# Reshaping a nanobody's grip on a tetratricopeptide repeat protein

The target is a tetratricopeptide repeat-containing protein from Bacteroidota.

Target sequence, possibly one domain of a longer protein: MKRFNQAWLLDPKNENAYWGYAAVYFSFNDINEASKQLDKGLLLNPNSSNILTDKATIYMVSYMNDHQINNLNKAIEVFNQSYKIDPSNQNTLFKLSASYFYKKDCSNAWKYYNECVKLGEQPITREYTEALKNQCKM

Starting nanobody, with each chain numbered sequentially: EVQLVESGGGLVQPGGSLRLSCVGSGRLDSYLFLGWYRQAPGQEPEFLARISVGGKLDYADSVKGRFTISRDLAKSTVYLQMDYLKPEDTAVYYCNAPHVLWTRGAWGQGTQVTVSS

The predicted pose of the binder on its target:
């Protein structure tokens, strides 16, 4: 993930610095510290679509580990906050689609999938597309 | 991302059976597919069987009716039951599990199956 060589090395009061720190902690599987960095970023900018998307991803990962539907529903809630702020954030769209895929809500899984494809498709993978077609034939 | 370890390979006579296991270091129930591939020397990798996260089964025509994929999610294990084995089934067998969040799916190191009279 190449989120940054932008401002985060130069200005620790920029929320993108904390977004970048969180990505490093994610890469080492340190979810607790990643979450702390994202929270610091949200204090600086509560409307960062990228930071909200990464916070929601933590809930999505929690669901994948414990299968507690409340974690998946919380992920979708926070992804929707990001979507309202920036409906063209392709990472948000992809992960909304994936969250609804795991919730077995095929209508919404396709809705956000198709919105992401219209904007350039990234970060949708071939494997996710195959899985969506397999579970949710249209 | 889980680590996958295949086992159960070996030497078997034509017509015999083997059951391969693929054990994950963590939960497998969120992976998009759990699948088996094989590669014989000098050949391209060949898809054999997969289970989708929703439980749907797909088989390659070359093994349909002879191979059966199954899983035990509580044990983080995927199985490949191989019956009526032929010399042409000789290969290294790999399991694979692509995930929605990890850019590269997990692969095991493989287990050798040799079918020889």
């Amino acid at each position: 993930m190449k989120r940054f060589n932008q401002a985060w090395l130069l200005d620790p009061k920029n929320e993108n610095a904390y977004w970048g720190y969180a990505a490093v902690y994610f890469s080492f599987n340190d979810i607790n510290e990643a979450s702390k960095q994202l929270d610091k970023g949200l204090l600086l900018n509560p409307n960062s679509s990228n930071i909200l998307t990464d916070k929601a991803t933590i809930y999505m990962v929690s669901y994948m580990n414990d299968h507690q539907i409340n974690n998946l529903n919380k992920a979708i809630e926070v992804f929707n906050q990001s979507y309202k702020i920036d409906p063209s954030n392709q990472n948000t769209l992809f992960k909304l689609s994936a969250s609804y895929f795991y919730k077995k809500d095929c209508s919404n899984a396709w809705k956000y999938y198709n919105e992401c494809v219209k904007l350039g498709e990234q970060p949708i993978t071939r494997e996710y597309t195959e899985a969506l077609k397999n579970q949710c034939k249209m | 991302e889980v680590q996958l370890v295949e086992s159960g390979g070996g030497l078997v006579q034509p017509g015999g059976s083997l059951r391969l296991s693929c054990v994950g270091s963590g939960r497998l129930d969120s992976y998009l597919f759990l699948g088996w591939y094989r590669q014989a020397p000098g050949q391209e990798p060949e898809f054999l069987a997969r289970i989708s996260v929703g439980g749907k089964l797909d088989y390659a025509d070359s093994v349909k009716g002879r191979f059966t994929i199954s899983r035990d999610l509580a044990k983080s294990t995927v199985y490949l039951q191989m019956d009526y084995l032929k010399p042409e089934d000789t290969a290294v067998y790999y399991c694979n599990a692509p995930h929605v969040l990890w850019t590269r799916g997990a692969w095991g190191q493989g287990t050798q199956v040799t079918v020889s009279s």

Structures and binding outcomes alike are computed predictions here, not laboratory measurements.

## CDR2 at position 53

Versus the working design, which at this point is the starting nanobody, V53F is predicted to bind better. Position 53 lies in CDR2, where the binder's Val53 rests only on the target's Phe101. Phe53 keeps that contact and extends to the target's Tyr102 and Gln135. The likely reason is size: a flat aromatic side chain covers more of this surface than a small valine. The swap is carried forward.

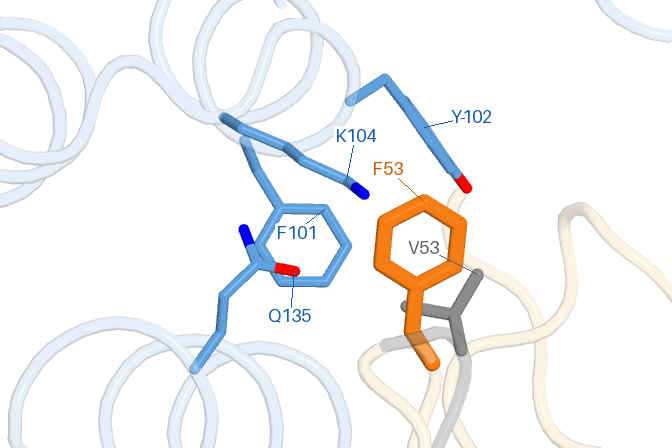
Close-up of V53F, with the old side chain in gray, the new one in orange and the target's Phe101, Tyr102, Lys104 and Gln135 in blue. In every panel, a dashed line is a polar contact in that particular model; the text counts only contacts that most of the models share.

## The start of CDR1 and the end of CDR3

The effect of R27L + S30M on binding, judged against the working design, is predicted to be a large reduction. Both positions are in CDR1. In the working design, Arg27 hydrogen-bonds to the target's His67 and lies against it, while Ser30 touches Met64 and uses its backbone to hydrogen-bond to Tyr102. The model finds no reliable placement for the mutant, so its new contacts cannot be read. Leucine cannot replace arginine's hydrogen bond, which may contribute, but the two swaps are not separated. Neither is kept.

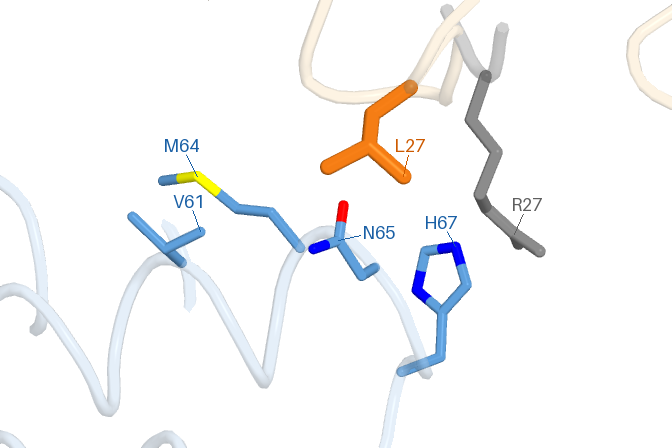
Close-up of R27L, laid onto the earlier design's pose, with the target's Val61, Met64, Asn65 and His67.

The binder is altered by W102L, and its predicted grip on the target is thereby loosened, plainly though not drastically. Trp102 sits in CDR3 without a steady target contact, and Leu102 has none either. Nearby, the binder's Val100 even gains a contact with the target's Met64. The listed contacts therefore do not explain the loss; a role for the tryptophan within the binder itself is possible but not shown. Trp102 stays.

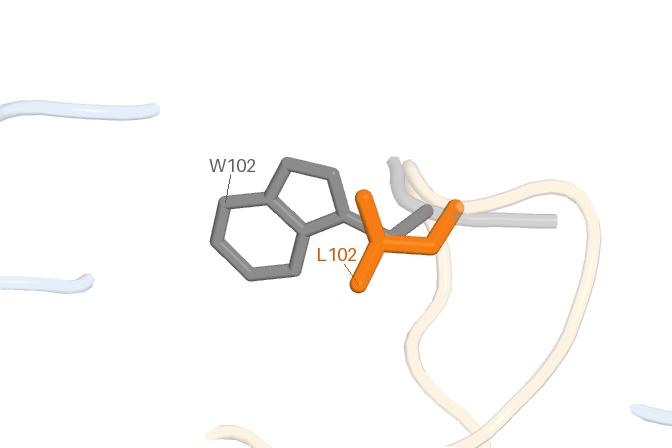
Close-up of W102L, where no target residue is close enough to be drawn.

It is binding to the target that is assessed for the D29P mutant, and the mutant is predicted to bind far less strongly than the working design. Asp29, in CDR1, hydrogen-bonds to the target's His67 and rests against it. With proline there, no dependable pose emerges. Proline's rigid ring restricts the backbone, so the loop may no longer take the shape it needs. The swap is dropped.

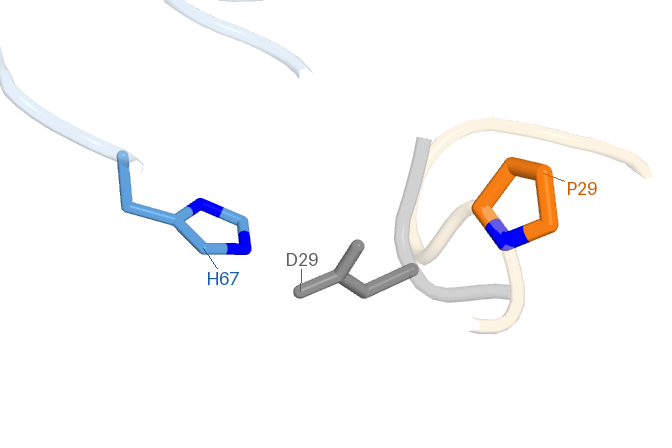
Close-up of D29P, laid onto the earlier design's pose, with the target's His67.

## The middle of CDR1 and the CDR3 loop

Binding strength for the L32F mutant seems far lower than for the working design, according to the prediction. Leu32, in CDR1, nestles among the target's Phe101, Glu127, Tyr128 and Ala131. Phe32 keeps most of this company but loses Glu127. In CDR3, Val100 gains Met60 while Leu101 gives up Met64. A plausible reading is that the bulkier ring fits poorly where leucine sat and disturbs its neighbours. Leu32 is retained.

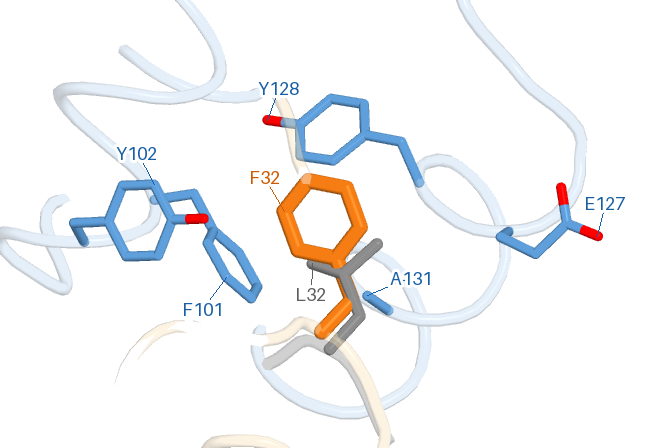
Close-up of L32F, with the target's Phe101, Tyr102, Glu127, Tyr128 and Ala131.

For R27Q + H99E + L101F against the target, the predicted interface is likely much worse than that of the working design. Arg27, in CDR1, holds the target's His67 by a hydrogen bond and close contact; His99 and Leu101, both in CDR3, lean on Met64. The mutant has no trustworthy pose. One possible factor is the negative charge that glutamate brings beside a nonpolar methionine, but with three swaps made together, the blame cannot be assigned. All three are set aside.

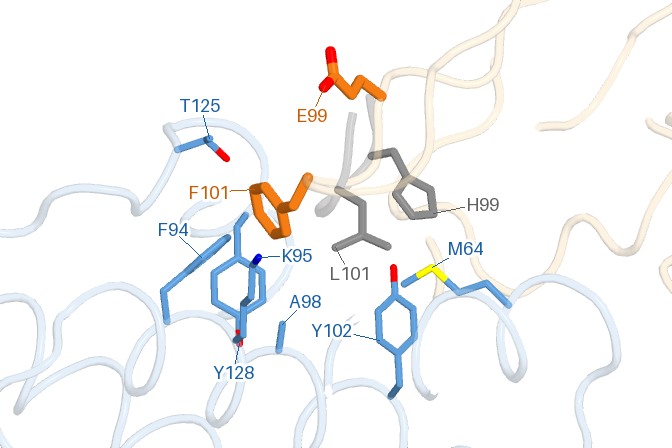
Close-up of H99E and L101F, with the target's Met64, Phe94, Lys95, Ala98, Tyr102, Thr125 and Tyr128.

Versus the working design, F33W + T103K is predicted to bind better. Phe33, in CDR1, rests on the target's Glu130 and Ala131. Trp33 keeps both, reaches Asn134 and adds a side-chain hydrogen bond to the backbone of Glu127. Thr103, in CDR3, has only a marginal contact with Thr125, and Lys103 has no steady one. Tryptophan's larger, partly polar ring system probably suits this mixed surface, although the pair was never split. Both swaps join the working design.

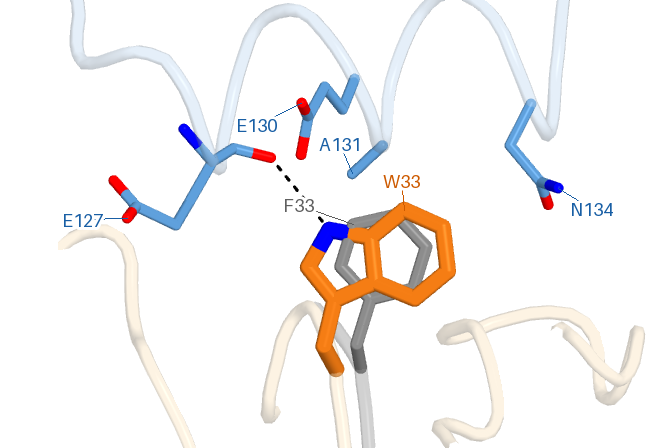
Close-up of F33W, with the target's Glu127, Glu130, Ala131 and Asn134.

## CDR1 beside His67, with the CDR2 tip and CDR3

The effect of D29G + L101I on binding, judged against the working design, is predicted to be a large reduction. In CDR1, Asp29 hydrogen-bonds to the target's His67; Gly29 is left with only a faint contact there, and the neighbouring Arg27 loses its own hydrogen bond to His67. In CDR3, Leu101 sits against Met60 and Val61, whereas Ile101 meets Phe26, Val61 and Met64. Glycine has no side chain to hold His67, which may matter, but the share owed to L101I is unknown. Neither swap is kept.

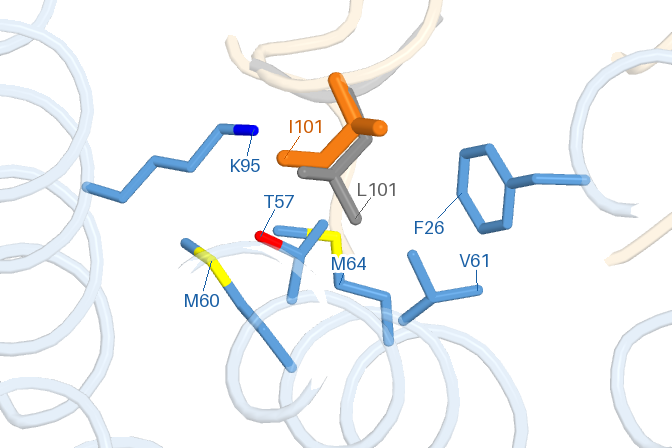
Close-up of L101I, with the target's Phe26, Thr57, Met60, Val61, Met64 and Lys95.

The binder is altered by G54H + P98A + V100L, and its predicted grip on the target is thereby tightened. In CDR2, Gly54 has no steady contact, while His54 hydrogen-bonds through its side chain to the backbone of Phe101 and lies against Phe101, Tyr102, Lys104 and Gln135. In CDR3, Pro98 touches Glu127 and Ala98 hardly does; Val100 meets Phe94, Ala98, Tyr102 and Tyr128, and Leu100 adds Met60 and Met64.

CDR1 also resettles. Arg27 exchanges its hold on His67 for a hydrogen bond to the backbone of Asn65, and the backbone of Asp29 now bonds to His67, while that of Ser30 releases Tyr102. The larger side chains at 54 and 100 plausibly help by covering more of the target, but no single swap can claim the gain. All three are carried forward.

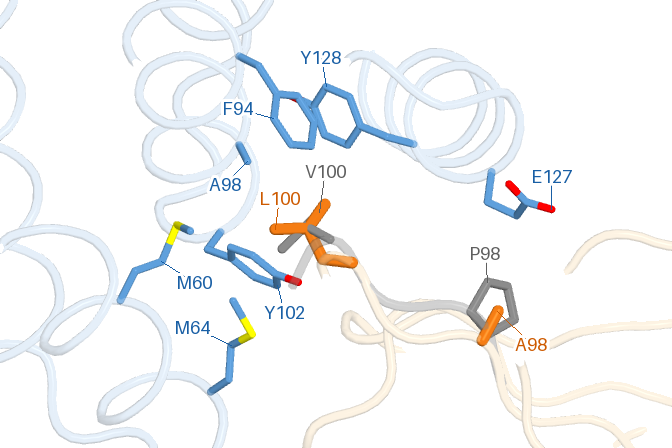
Close-up of P98A and V100L, with the target's Met60, Met64, Phe94, Ala98, Tyr102, Glu127 and Tyr128.

## Positions 33 and 100

It is binding to the target that is assessed for the W33Y mutant, and the mutant is predicted to bind far less strongly than the working design. Trp33 rests on the target's Glu127, Ala131 and Asn134 and hydrogen-bonds to the backbone of Glu127. Tyr33 bonds to Glu130 instead and keeps only Ala131 beneath it. CDR2 suffers too: Phe53 loses Met64, Lys56 loses Gln135, and the backbone of Leu57 loses its bond to Asn134. Tyrosine is smaller, and its new hydrogen bond apparently does not repay the lost coverage. Trp33 stays.

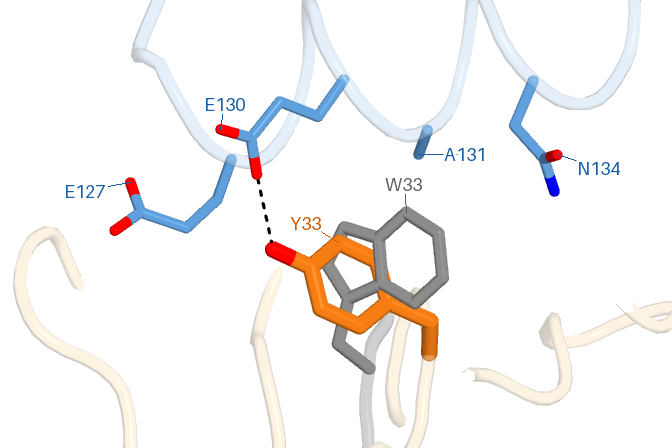
Close-up of W33Y, with the target's Glu127, Glu130, Ala131 and Asn134.

Binding strength for the L100N mutant seems far lower than for the working design, again by prediction. Leu100, in CDR3, is surrounded by the target's Met60, Met64, Phe94, Ala98, Tyr102 and Tyr128. Asn100 has no steady contact, and the whole pose shifts: Asp29 loses its backbone bond to His67, and Phe53 loses Tyr63. A polar amide is probably a poor match for a largely nonpolar pocket. Leu100 is retained.

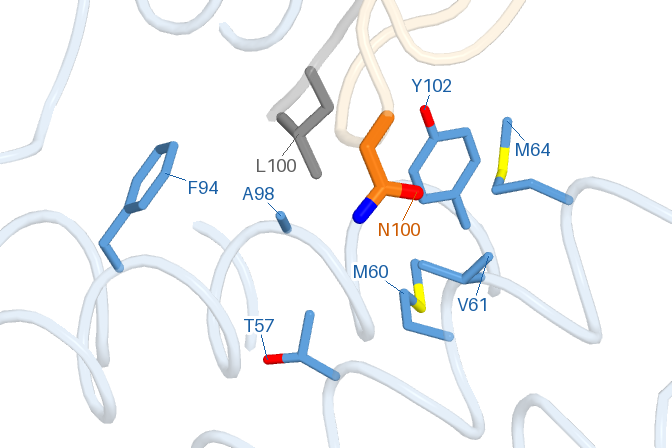
Close-up of L100N, with the target's Thr57, Met60, Val61, Met64, Phe94, Ala98 and Tyr102.

## The rim formed by CDR1 and CDR2

For D29R against the target, the predicted interface is likely about equal to that of the working design. Asp29 bonds to His67 through both backbone and side chain. Arg29 loses the side-chain bond but keeps the backbone one and still lies against His67; nearby, Arg27 lets go of the Asn65 backbone. The contacts that remain may be enough, which suggests that a negative charge is not essential here. With no predicted gain, Asp29 stays.

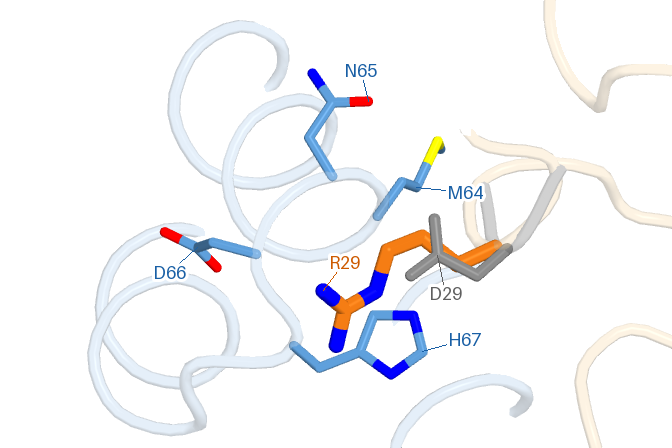
Close-up of D29R, with the target's Met64, Asn65, Asp66 and His67.

Versus the working design, H54I + D58Y is predicted to bind far worse. Both positions are in CDR2. His54 bonds to the backbone of Phe101 and covers Phe101, Tyr102, Lys104 and Gln135; Ile54 keeps only Gln135. Asp58 has a marginal contact with Asn134, to which Tyr58 forms a hydrogen bond. The pose shifts, and CDR1 loses Arg27's bond to Asn65 and both of Asp29's bonds to His67. Isoleucine's side chain cannot hydrogen-bond, a likely handicap at 54, though the effect of D58Y is not isolated. Both swaps are rejected.

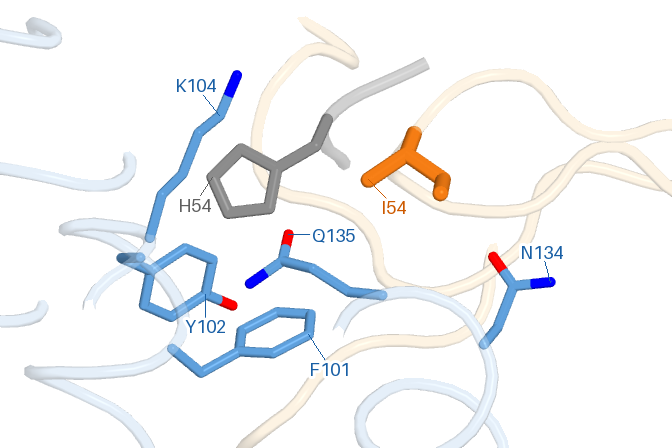
Close-up of H54I, with the target's Phe101, Tyr102, Lys104, Asn134 and Gln135.

The effect of W33F + H54D on binding, judged against the working design, is predicted to be a large reduction. Trp33 in CDR1 and His54 in CDR2 make the contacts already described, each with a side-chain hydrogen bond to the target's backbone. The mutant yields no convincing pose. Phenylalanine is smaller than tryptophan and cannot hydrogen-bond through its side chain, which may be part of the cause; H54D may be another. Neither is kept.

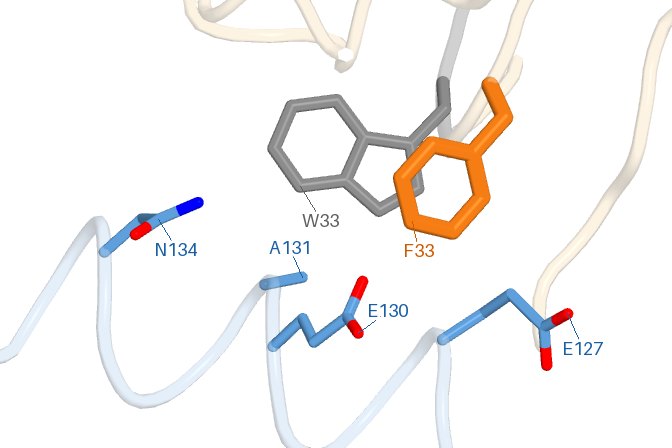
Close-up of W33F, with the target's Glu127, Glu130, Ala131 and Asn134.

The binder is altered by S30I, and its predicted grip on the target is kept about as it was. Ser30, in CDR1, touches Met64 and Asn65, and Ile30 only grazes them. In CDR2, Phe53 loses Met64, Lys56 loses Gln135, and His54 trades its bond to the Phe101 backbone for one to Gln135. These small exchanges seem to balance, suggesting that position 30 is not demanding. Ser30 stays.

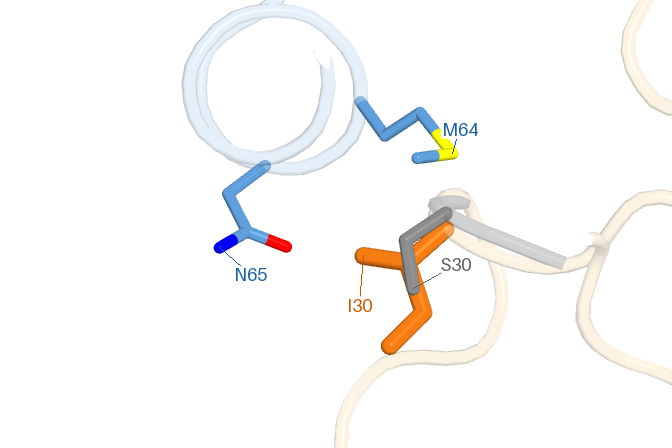
Close-up of S30I, with the target's Met64 and Asn65.

It is binding to the target that is assessed for the D29F + R50M mutant, and the mutant is predicted to bind far less strongly than the working design. Asp29 holds His67 from CDR1, while Arg50, in CDR2, forms a salt bridge with Glu130. No reliable pose is found for the mutant. Methionine carries no charge and so cannot form that salt bridge, a probable cost, but D29F may weigh as much. Both swaps are dropped.

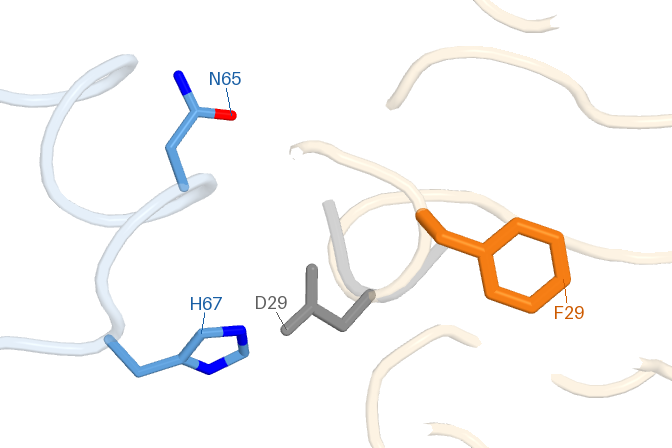
Close-up of D29F, laid onto the earlier design's pose, with the target's Asn65 and His67.

The best design overall therefore carries V53F, F33W, T103K, G54H, P98A and V100L, and is predicted to bind far better than the starting nanobody.

Final design: EVQLVESGGGLVQPGGSLRLSCVGSGRLDSYLWLGWYRQAPGQEPEFLARISFHGKLDYADSVKGRFTISRDLAKSTVYLQMDYLKPEDTAVYYCNAAHLLWKRGAWGQGTQVTVSS

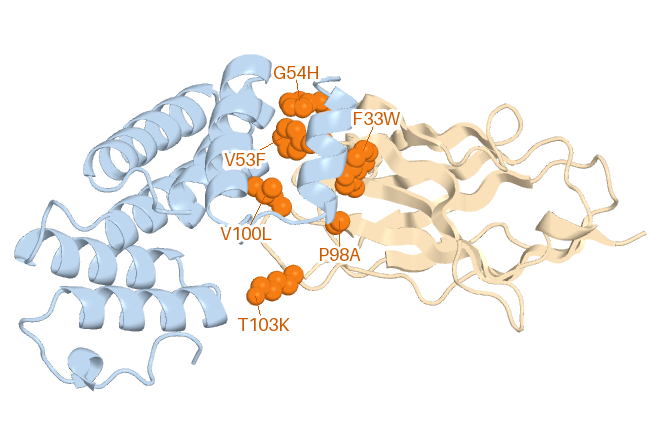
The whole final complex, with the target in pale blue, the binder in pale orange and the side chains that differ from the start as orange spheres.

## What this target wants from a binder

The predictions favor a broad, mostly nonpolar contact surface, pinned at its edges by polar bonds. At its centre, position 100 wants a sizeable aliphatic side chain among Met60, Met64, Phe94 and the nearby tyrosines; asparagine alone is predicted to be very costly. Position 32 favors leucine over the bulkier phenylalanine.

Around that centre, position 53 favors phenylalanine over valine. Position 33 favors tryptophan: tyrosine alone is predicted to bind far worse, while the evidence against phenylalanine comes from paired swaps. Histidine at 54 looks useful, but it arrived and was replaced only alongside other swaps.

At the edges, position 29 accepts aspartate or arginine near His67, but proline is best avoided. Position 30 tolerates both serine and isoleucine. Arg50 suits the acidic Glu130, although its loss was never tested alone. The same caution covers Arg27, His99 and Leu101, whose replacements fared badly only in company. Trp102 is worth keeping even though it has no steady target contact, a reminder that contacts alone do not account for every predicted outcome.